This worked example follows a 64-residue minibinder designed against the sulfurtransferase TusA from Psychrobacter.

Target sequence: MINISLANSEHQALAQSHLDTLNSSDLEALEAAAPQLTISALVDGRGMACPMPLLKTKVALRSVQPSESVYILATDPNSKTDLAAFCQQAGLQLVLSTATNESSPDGLEKLDTIFHLIITKTNGN

Starting binder sequence: GFFEELIERILERFSIEELEEFVEEIGNEELRRAFREIEENPDEEEFRRYFKRFIILLLRFLDQ

The structures here, and every statement about binding, come from computation; nothing has been measured.

## Step 1: F22->V, E25->D and E29->R

The first step makes three mutations together: F22->V and E25->D on the binder's second helix, and E29->R at the start of its third. The model scores the triple mutant above the starting design, so all three mutations are carried forward.

F22 lies across a broad patch of the target, touching M52, L55, K56 and V59. V22 is much smaller and keeps only M52. D25 still forms the salt bridge that E25 made with the target's K56, and now also rests against V59. Position 29 has no steady contact with the target before or after. Nearby, the binder's E21 gains a salt bridge with K56, while F14 lets go of L55. One plausible reading is that an acidic cluster around the positive K56 makes up for the lost aromatic surface, but the three mutations are not separated here.

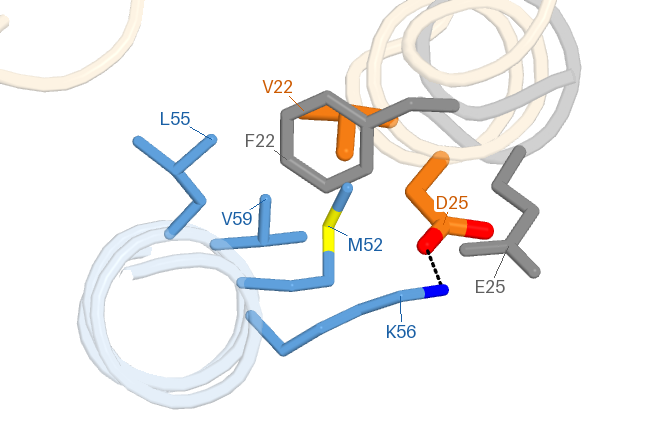
Close-up of F22->V and E25->D near target residues M52, L55, K56 and V59, with the old side chains in gray, the new ones in orange and the target's residues in blue. These views use one predicted model apiece and draw its polar contacts as dashes; some don't hold up in repeat predictions, and the text doesn't count them.

## Step 2: F14->M

Position 14 sits in the loop between the binder's first two helices. Here F14 becomes methionine, and nothing else changes. Predicted binding is stronger, and M14 joins the best design so far.

F14 lies against the target's P51 and M52. M14 keeps P51 and reaches L55 instead of M52. The neighbors fill in: the binder's E18 and E21 now touch M52, and V22 touches L55. Methionine is greasy like phenylalanine but more flexible, which probably helps it fit among these nonpolar target side chains.

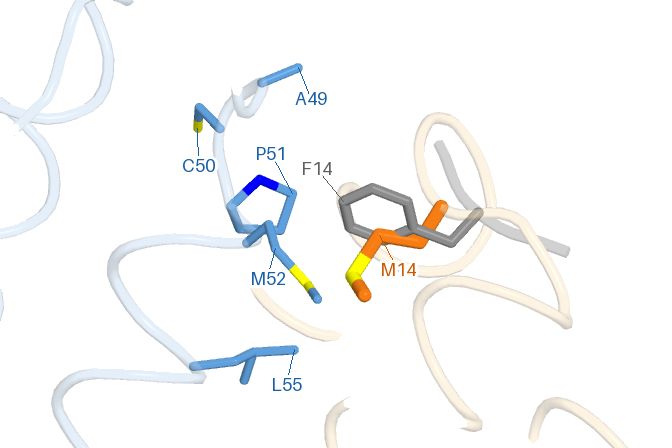
Close-up of F14->M near target residues A49, C50, P51, M52 and L55.

## Step 3: M14->Y

The same loop position is changed again, this time from methionine to tyrosine. By the model, this variant is far less likely to bind, and M14 stays.

Y14 does find a hydrogen bond, from its side chain to the backbone of the target's A49, and it packs against P51 and M52. It gives up L55, however, and the binder's E18 and E21 both lose M52. At the far end of the interface, F2 loses Q89. The likely problem is that a rigid ring with a polar hydroxyl suits this greasy spot less well than a flexible, nonpolar chain, and one new hydrogen bond does not repay the difference.

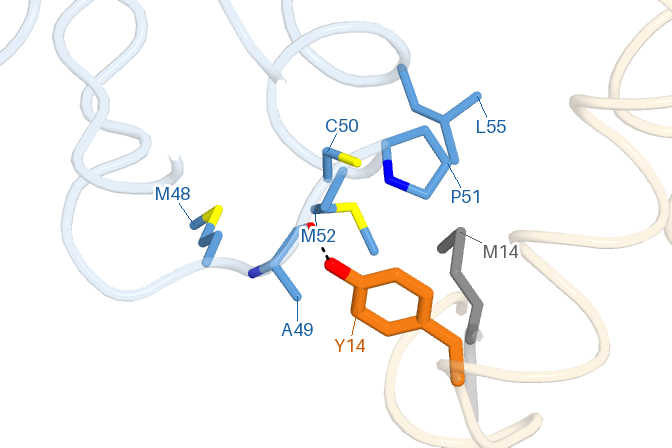
Close-up of M14->Y near target residues M48, A49, C50, P51, M52 and L55.

## Step 4: R9->H

R9, on the binder's first helix, is replaced by histidine. The mutation is predicted to impair binding severely, and R9 is kept.

R9 holds a salt bridge with the target's D82. H9 loses it and makes only weak contact with D82 and P51. Histidine is shorter than arginine and mostly uncharged at neutral pH, so the loss of a dependable positive charge facing D82 is the probable cause.

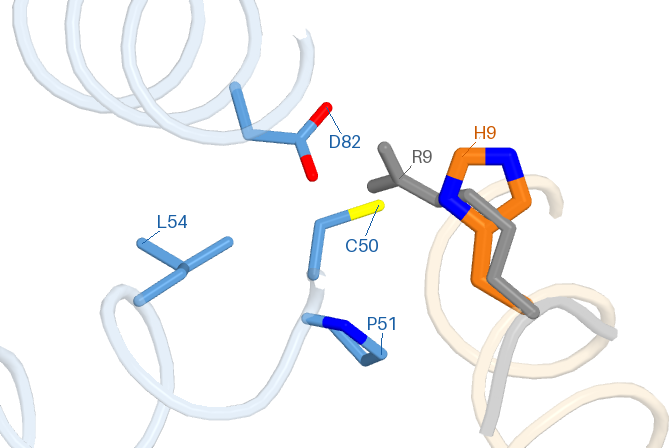
Close-up of R9->H near target residues C50, P51, L54 and D82.

## Step 5: R9->K and I26->T

Position 9 changes once more, now to lysine, along with I26->T on the second helix. The pair scores above the best design so far, and both mutations are carried forward.

K9 retains the salt bridge with the target's D82 and also lies along P51. I26 packs against the target's V59, whereas T26 hardly meets it. Lysine preserves the positive charge that histidine largely lacks, which fits the result. Even so, the two mutations arrive together, and the gain cannot be assigned to either one.

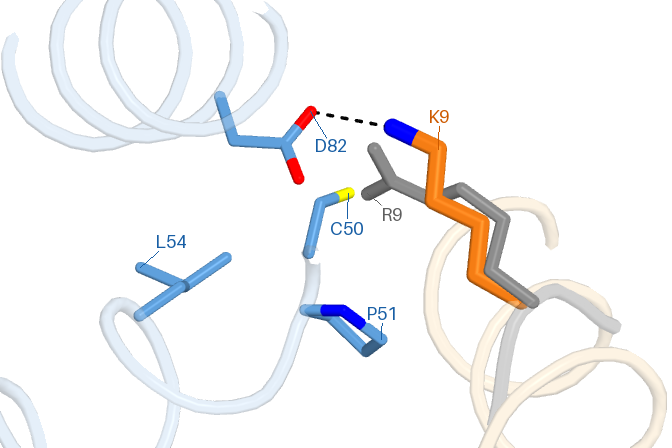
Close-up of R9->K near target residues C50, P51, L54 and D82.

## Step 6: M14->V

In the loop, M14 is changed to valine. Predicted binding is essentially unchanged, so the best design so far keeps its methionine.

V14 still touches the target's P51 but exchanges L55 for M52, and the binder's E21 loses its own packing on M52. Valine is smaller than methionine but equally nonpolar, and that shared character may be why the model hardly distinguishes them.

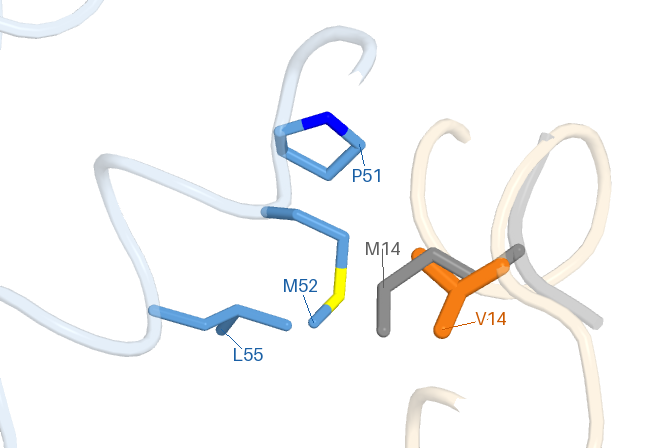
Close-up of M14->V near target residues P51, M52 and L55.

## Step 7: T26->A and E30->D

This step pairs T26->A on the second helix with E30->D on the third. The model puts the double mutant level with the best design so far, and neither mutation is adopted.

T26 has only a slight contact with the target's V59, and so does A26. Position 30 has no steady contact with the target either way, and aspartate keeps glutamate's negative charge. With so little altered at the interface, a flat result is unsurprising.

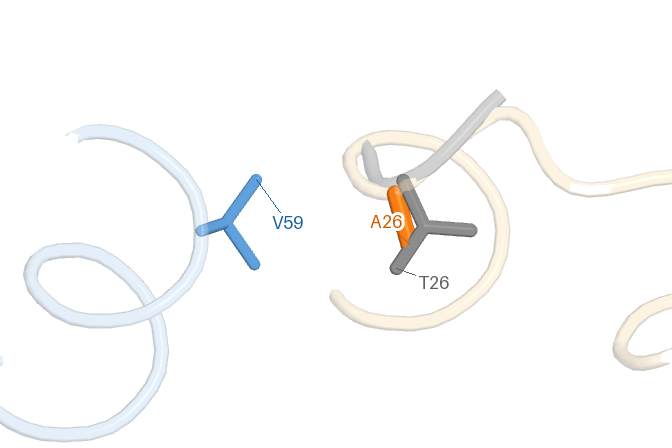
Close-up of T26->A near target residue V59.

## Step 8: T26->A and R49->Y

T26->A appears again, now beside R49->Y on the fourth helix. This pair is about as likely to bind as its parent, by the model, and T26 and R49 both remain.

A26 again has only a marginal contact with the target's V59, though the binder's D25 now packs there. Position 49 does not steadily touch the target as arginine or as tyrosine. Replacing a charged side chain with an aromatic one is a large chemical change, but away from the interface it appears to matter little to the prediction.

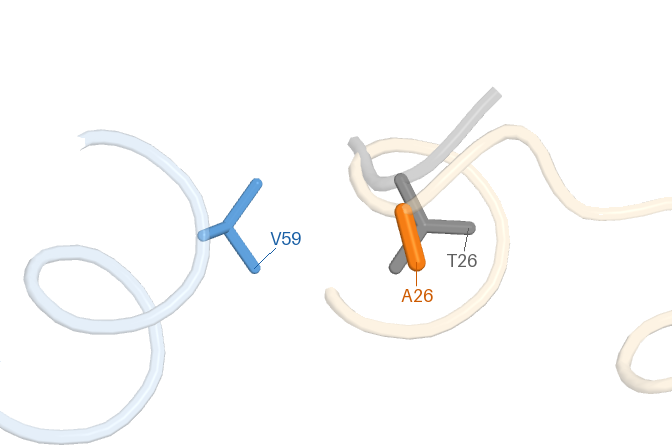
Close-up of T26->A near target residue V59, from the variant that also carries R49->Y.

## Step 9: L6->T, R13->L and I55->A

Three mutations come together: L6->T and R13->L on the first helix, and I55->A on the fourth. The triple mutant scores about the same as the best design so far, which is left as it was.

L6 packs against the target's P51 and L54, while T6 has only faint contact with L54 and L55. L13 touches the same target residues as R13, C50 and P51, so that contact does not depend on arginine's charge. Position 55 has no steady contact with the target. Elsewhere, the binder's F2 picks up L54 and L59 picks up K58, which may offset what L6 gives up. The bundle could also hide a loss balanced by a gain.

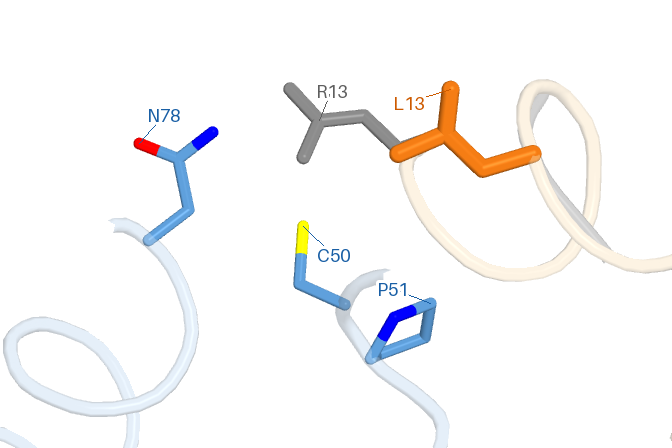
Close-up of R13->L near target residues C50, P51 and N78.

## Step 10: V22->F and D63->E

Phenylalanine returns to position 22 on the second helix, and D63 on the fourth helix becomes glutamate. Predicted binding is weaker, and the best design so far keeps V22 and D63.

F22 packs on the target's L55 and V59 but loses M52. E63 no longer holds the salt bridge that D63 makes with K58, although its charge is the same. The binder's E21 also loses both its packing on M52 and its salt bridge with K56. F3 gains contact with F86 and Q89, evidently without making up the difference. Fewer charge pairs with the target's lysines could explain the drop, but the two mutations are not tested apart.

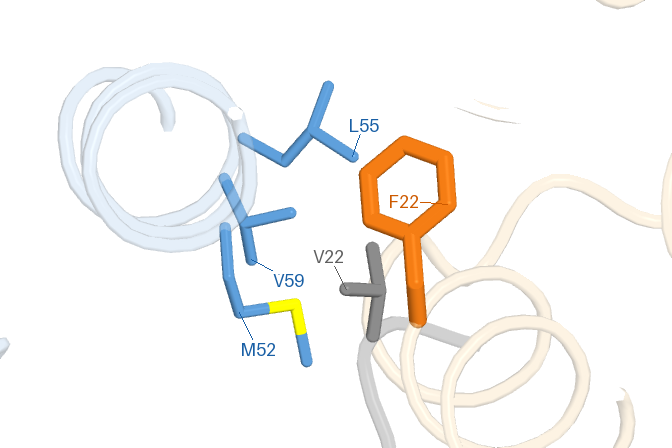
Close-up of V22->F near target residues M52, L55 and V59.

## Step 11: E40->K and D43->G

E40->K on the third helix is combined with D43->G in the loop that follows. The model sees no real difference in binding, and neither mutation is kept.

Neither position has a steady contact with the target, before or after. Even E40->K, which reverses a charge, leaves the prediction where it was, probably because no target residue is close enough to respond.

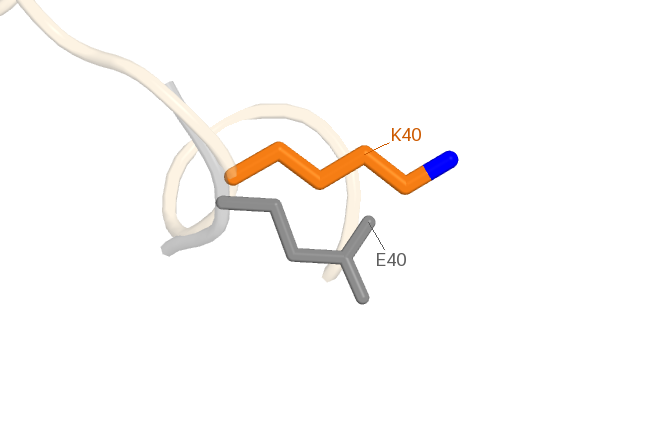
Close-up of E40->K, where no target residue is near enough to be drawn.

## Step 12: F61->D

F61, on the fourth helix, is replaced by aspartate as a single mutation. The variant is far less likely to bind, by the model, and F61 stays.

F61 packs against the target's R62, and its backbone hydrogen bonds to the same residue. For D61 the model gives no placement it trusts, so there are no new contacts to compare. Aspartate's negative charge might have been expected to attract R62. The result suggests that the large nonpolar ring matters more here than an opposite charge.

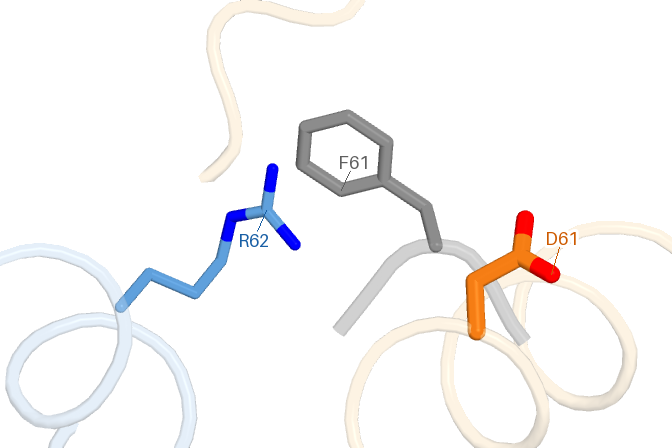
Close-up of F61->D near target residue R62, with the variant laid onto the earlier design's pose.

## Step 13: Q64->E

Q64, the binder's last residue, becomes glutamate. Predicted binding holds steady, and the glutamine is retained.

The backbone of Q64 hydrogen bonds to the target's R62. In the variant that bond is gone, and E64 makes only slight contact with R62. The side chains are similar in size and both polar, and the model seems to place little weight on this one backbone bond.

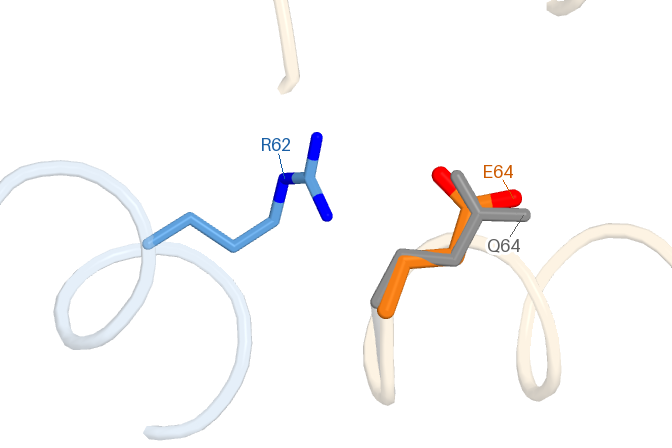
Close-up of Q64->E near target residue R62.

## Step 14: F2->Y, F61->W and L62->N

This triple mutant changes F2->Y near the start of the first helix, and F61->W and L62->N on the fourth. It scores far below the best design so far, and all three mutations are dropped.

Y2 keeps the target's A85 and Q89 but loses F86. W61 keeps both of F61's contacts with R62 and adds V59. N62 gives up L62's packing on K58 and V59, hydrogen bonding instead to R62 and to the backbone of K58. The binder's L6 also loses P51. Polar groups replacing greasy contact at positions 2 and 62 may be to blame, but the bundle does not show which mutation does the harm.

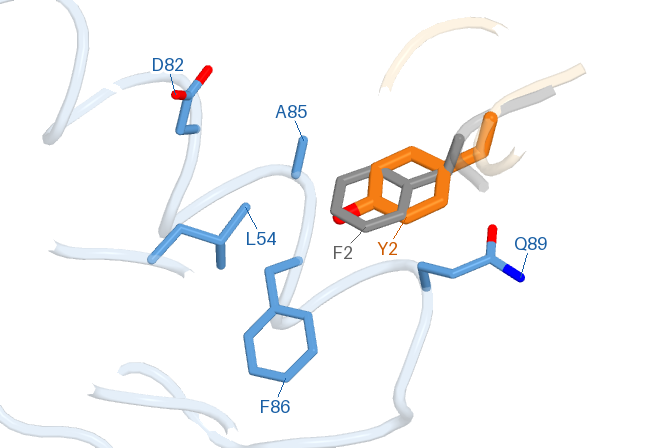
Close-up of F2->Y near target residues L54, D82, A85, F86 and Q89.

## Step 15: Q64->L

The last residue is mutated again, from glutamine to leucine. The change is predicted to impair binding badly, and Q64 remains in place.

L64 packs on the target's K58 and F86, and the binder's K9 gains C50, while R13 loses P51. The backbone hydrogen bond to R62 disappears, but it also disappears in Q64->E at no predicted cost. The contacts therefore do not account for so large a fall. What can be said is that the two polar side chains score alike here and the nonpolar one does not.

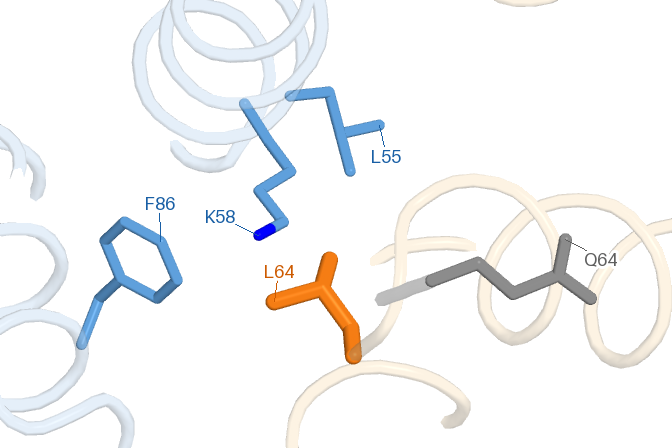
Close-up of Q64->L near target residues L55, K58 and F86, with the old binder laid onto the new pose.

## Step 16: T26->A, N28->S and E40->K

T26->A on the second helix is joined by N28->S in the loop after it and E40->K on the third helix. The combination is neither better nor worse to any clear degree, by the model, and the best design so far stands.

A26 has the same faint contact with the target's V59 as T26, and D25 packs there as well. Positions 28 and 40 do not steadily touch the target in either form. The mutations leave the main contacts intact, which is consistent with the flat prediction.

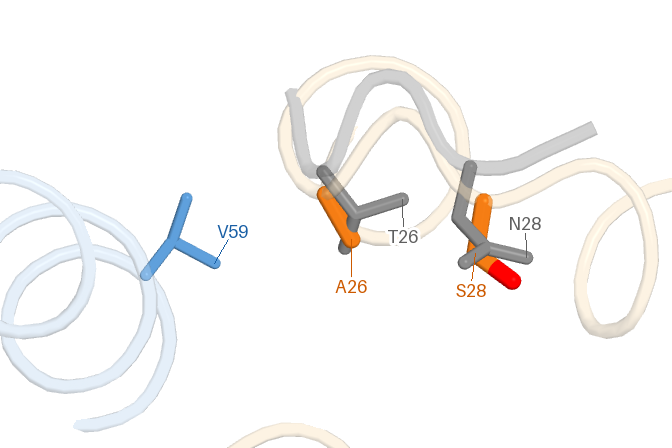
Close-up of T26->A and N28->S near target residue V59.

## Step 17: R13->H, E21->R and L62->G

The mutations here are R13->H on the first helix, E21->R on the second and L62->G on the fourth. Predicted binding is far weaker, and none of the three is adopted.

R13 packs on the target's C50 and P51, E21 packs on M52 and K56 and forms a salt bridge with K56, and L62 packs on K58 and V59. The model offers no reliable pose for the variant, so its contacts cannot be read. E21->R would set a positive charge against the positive K56, and L62->G removes a nonpolar side chain. Either could contribute, but the step does not separate them.

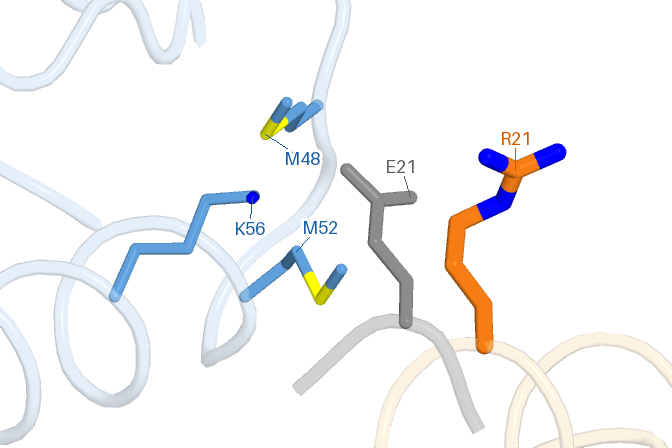
Close-up of E21->R near target residues M48, M52 and K56, with the variant laid onto the earlier design's pose.

## The best design and what this target wants

The best design overall is the one reached at step 5, carrying R9->K, F14->M, F22->V, E25->D, I26->T and E29->R. It is predicted to bind far better than the starting design.

Final binder sequence: GFFEELIEKILERMSIEELEEVVEDTGNRELRRAFREIEENPDEEEFRRYFKRFIILLLRFLDQ

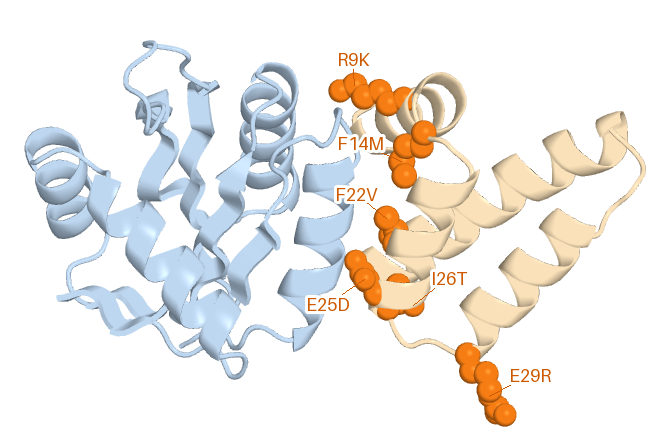
The whole final complex, with the target in pale blue, the binder in pale orange and the side chains that differ from the start shown as orange spheres.

The predictions favor a binder that combines greasy contacts with well-placed charges. Position 14 faces the target's P51, M52 and L55 and wants a nonpolar, non-aromatic side chain: methionine and valine score alike, phenylalanine lower and tyrosine far lower. At position 22, valine is in the better-scoring design both times it is compared with phenylalanine, though other mutations come along each time.

Charge matters most clearly at position 9, where a lasting positive charge should meet the target's D82; lysine or arginine serves, and histidine does not. Acidic residues at 21, 25 and 63 pair with the target's lysines K56 and K58. Keeping them is sensible, although no mutation there is tested alone.

On the fourth helix, F61 should stay large and nonpolar, since aspartate is heavily penalized; tryptophan is seen only within a losing bundle. L62 covers K58 and V59, and both bundles that replace it score far worse, which is suggestive but not proof. F2, which packs on A85, F86 and Q89, is also best left alone on similarly limited evidence. Position 64 should stay polar, for reasons the contacts do not reveal.

Other places are forgiving. Threonine and alanine look interchangeable at 26, and the changes tried at 28, 30, 40, 43 and 49, away from steady contact with the target, bring no predicted gain. Effort is better spent on the residues that meet the target, avoiding lost charge at 9, a tyrosine at 14 and an acidic residue at 61.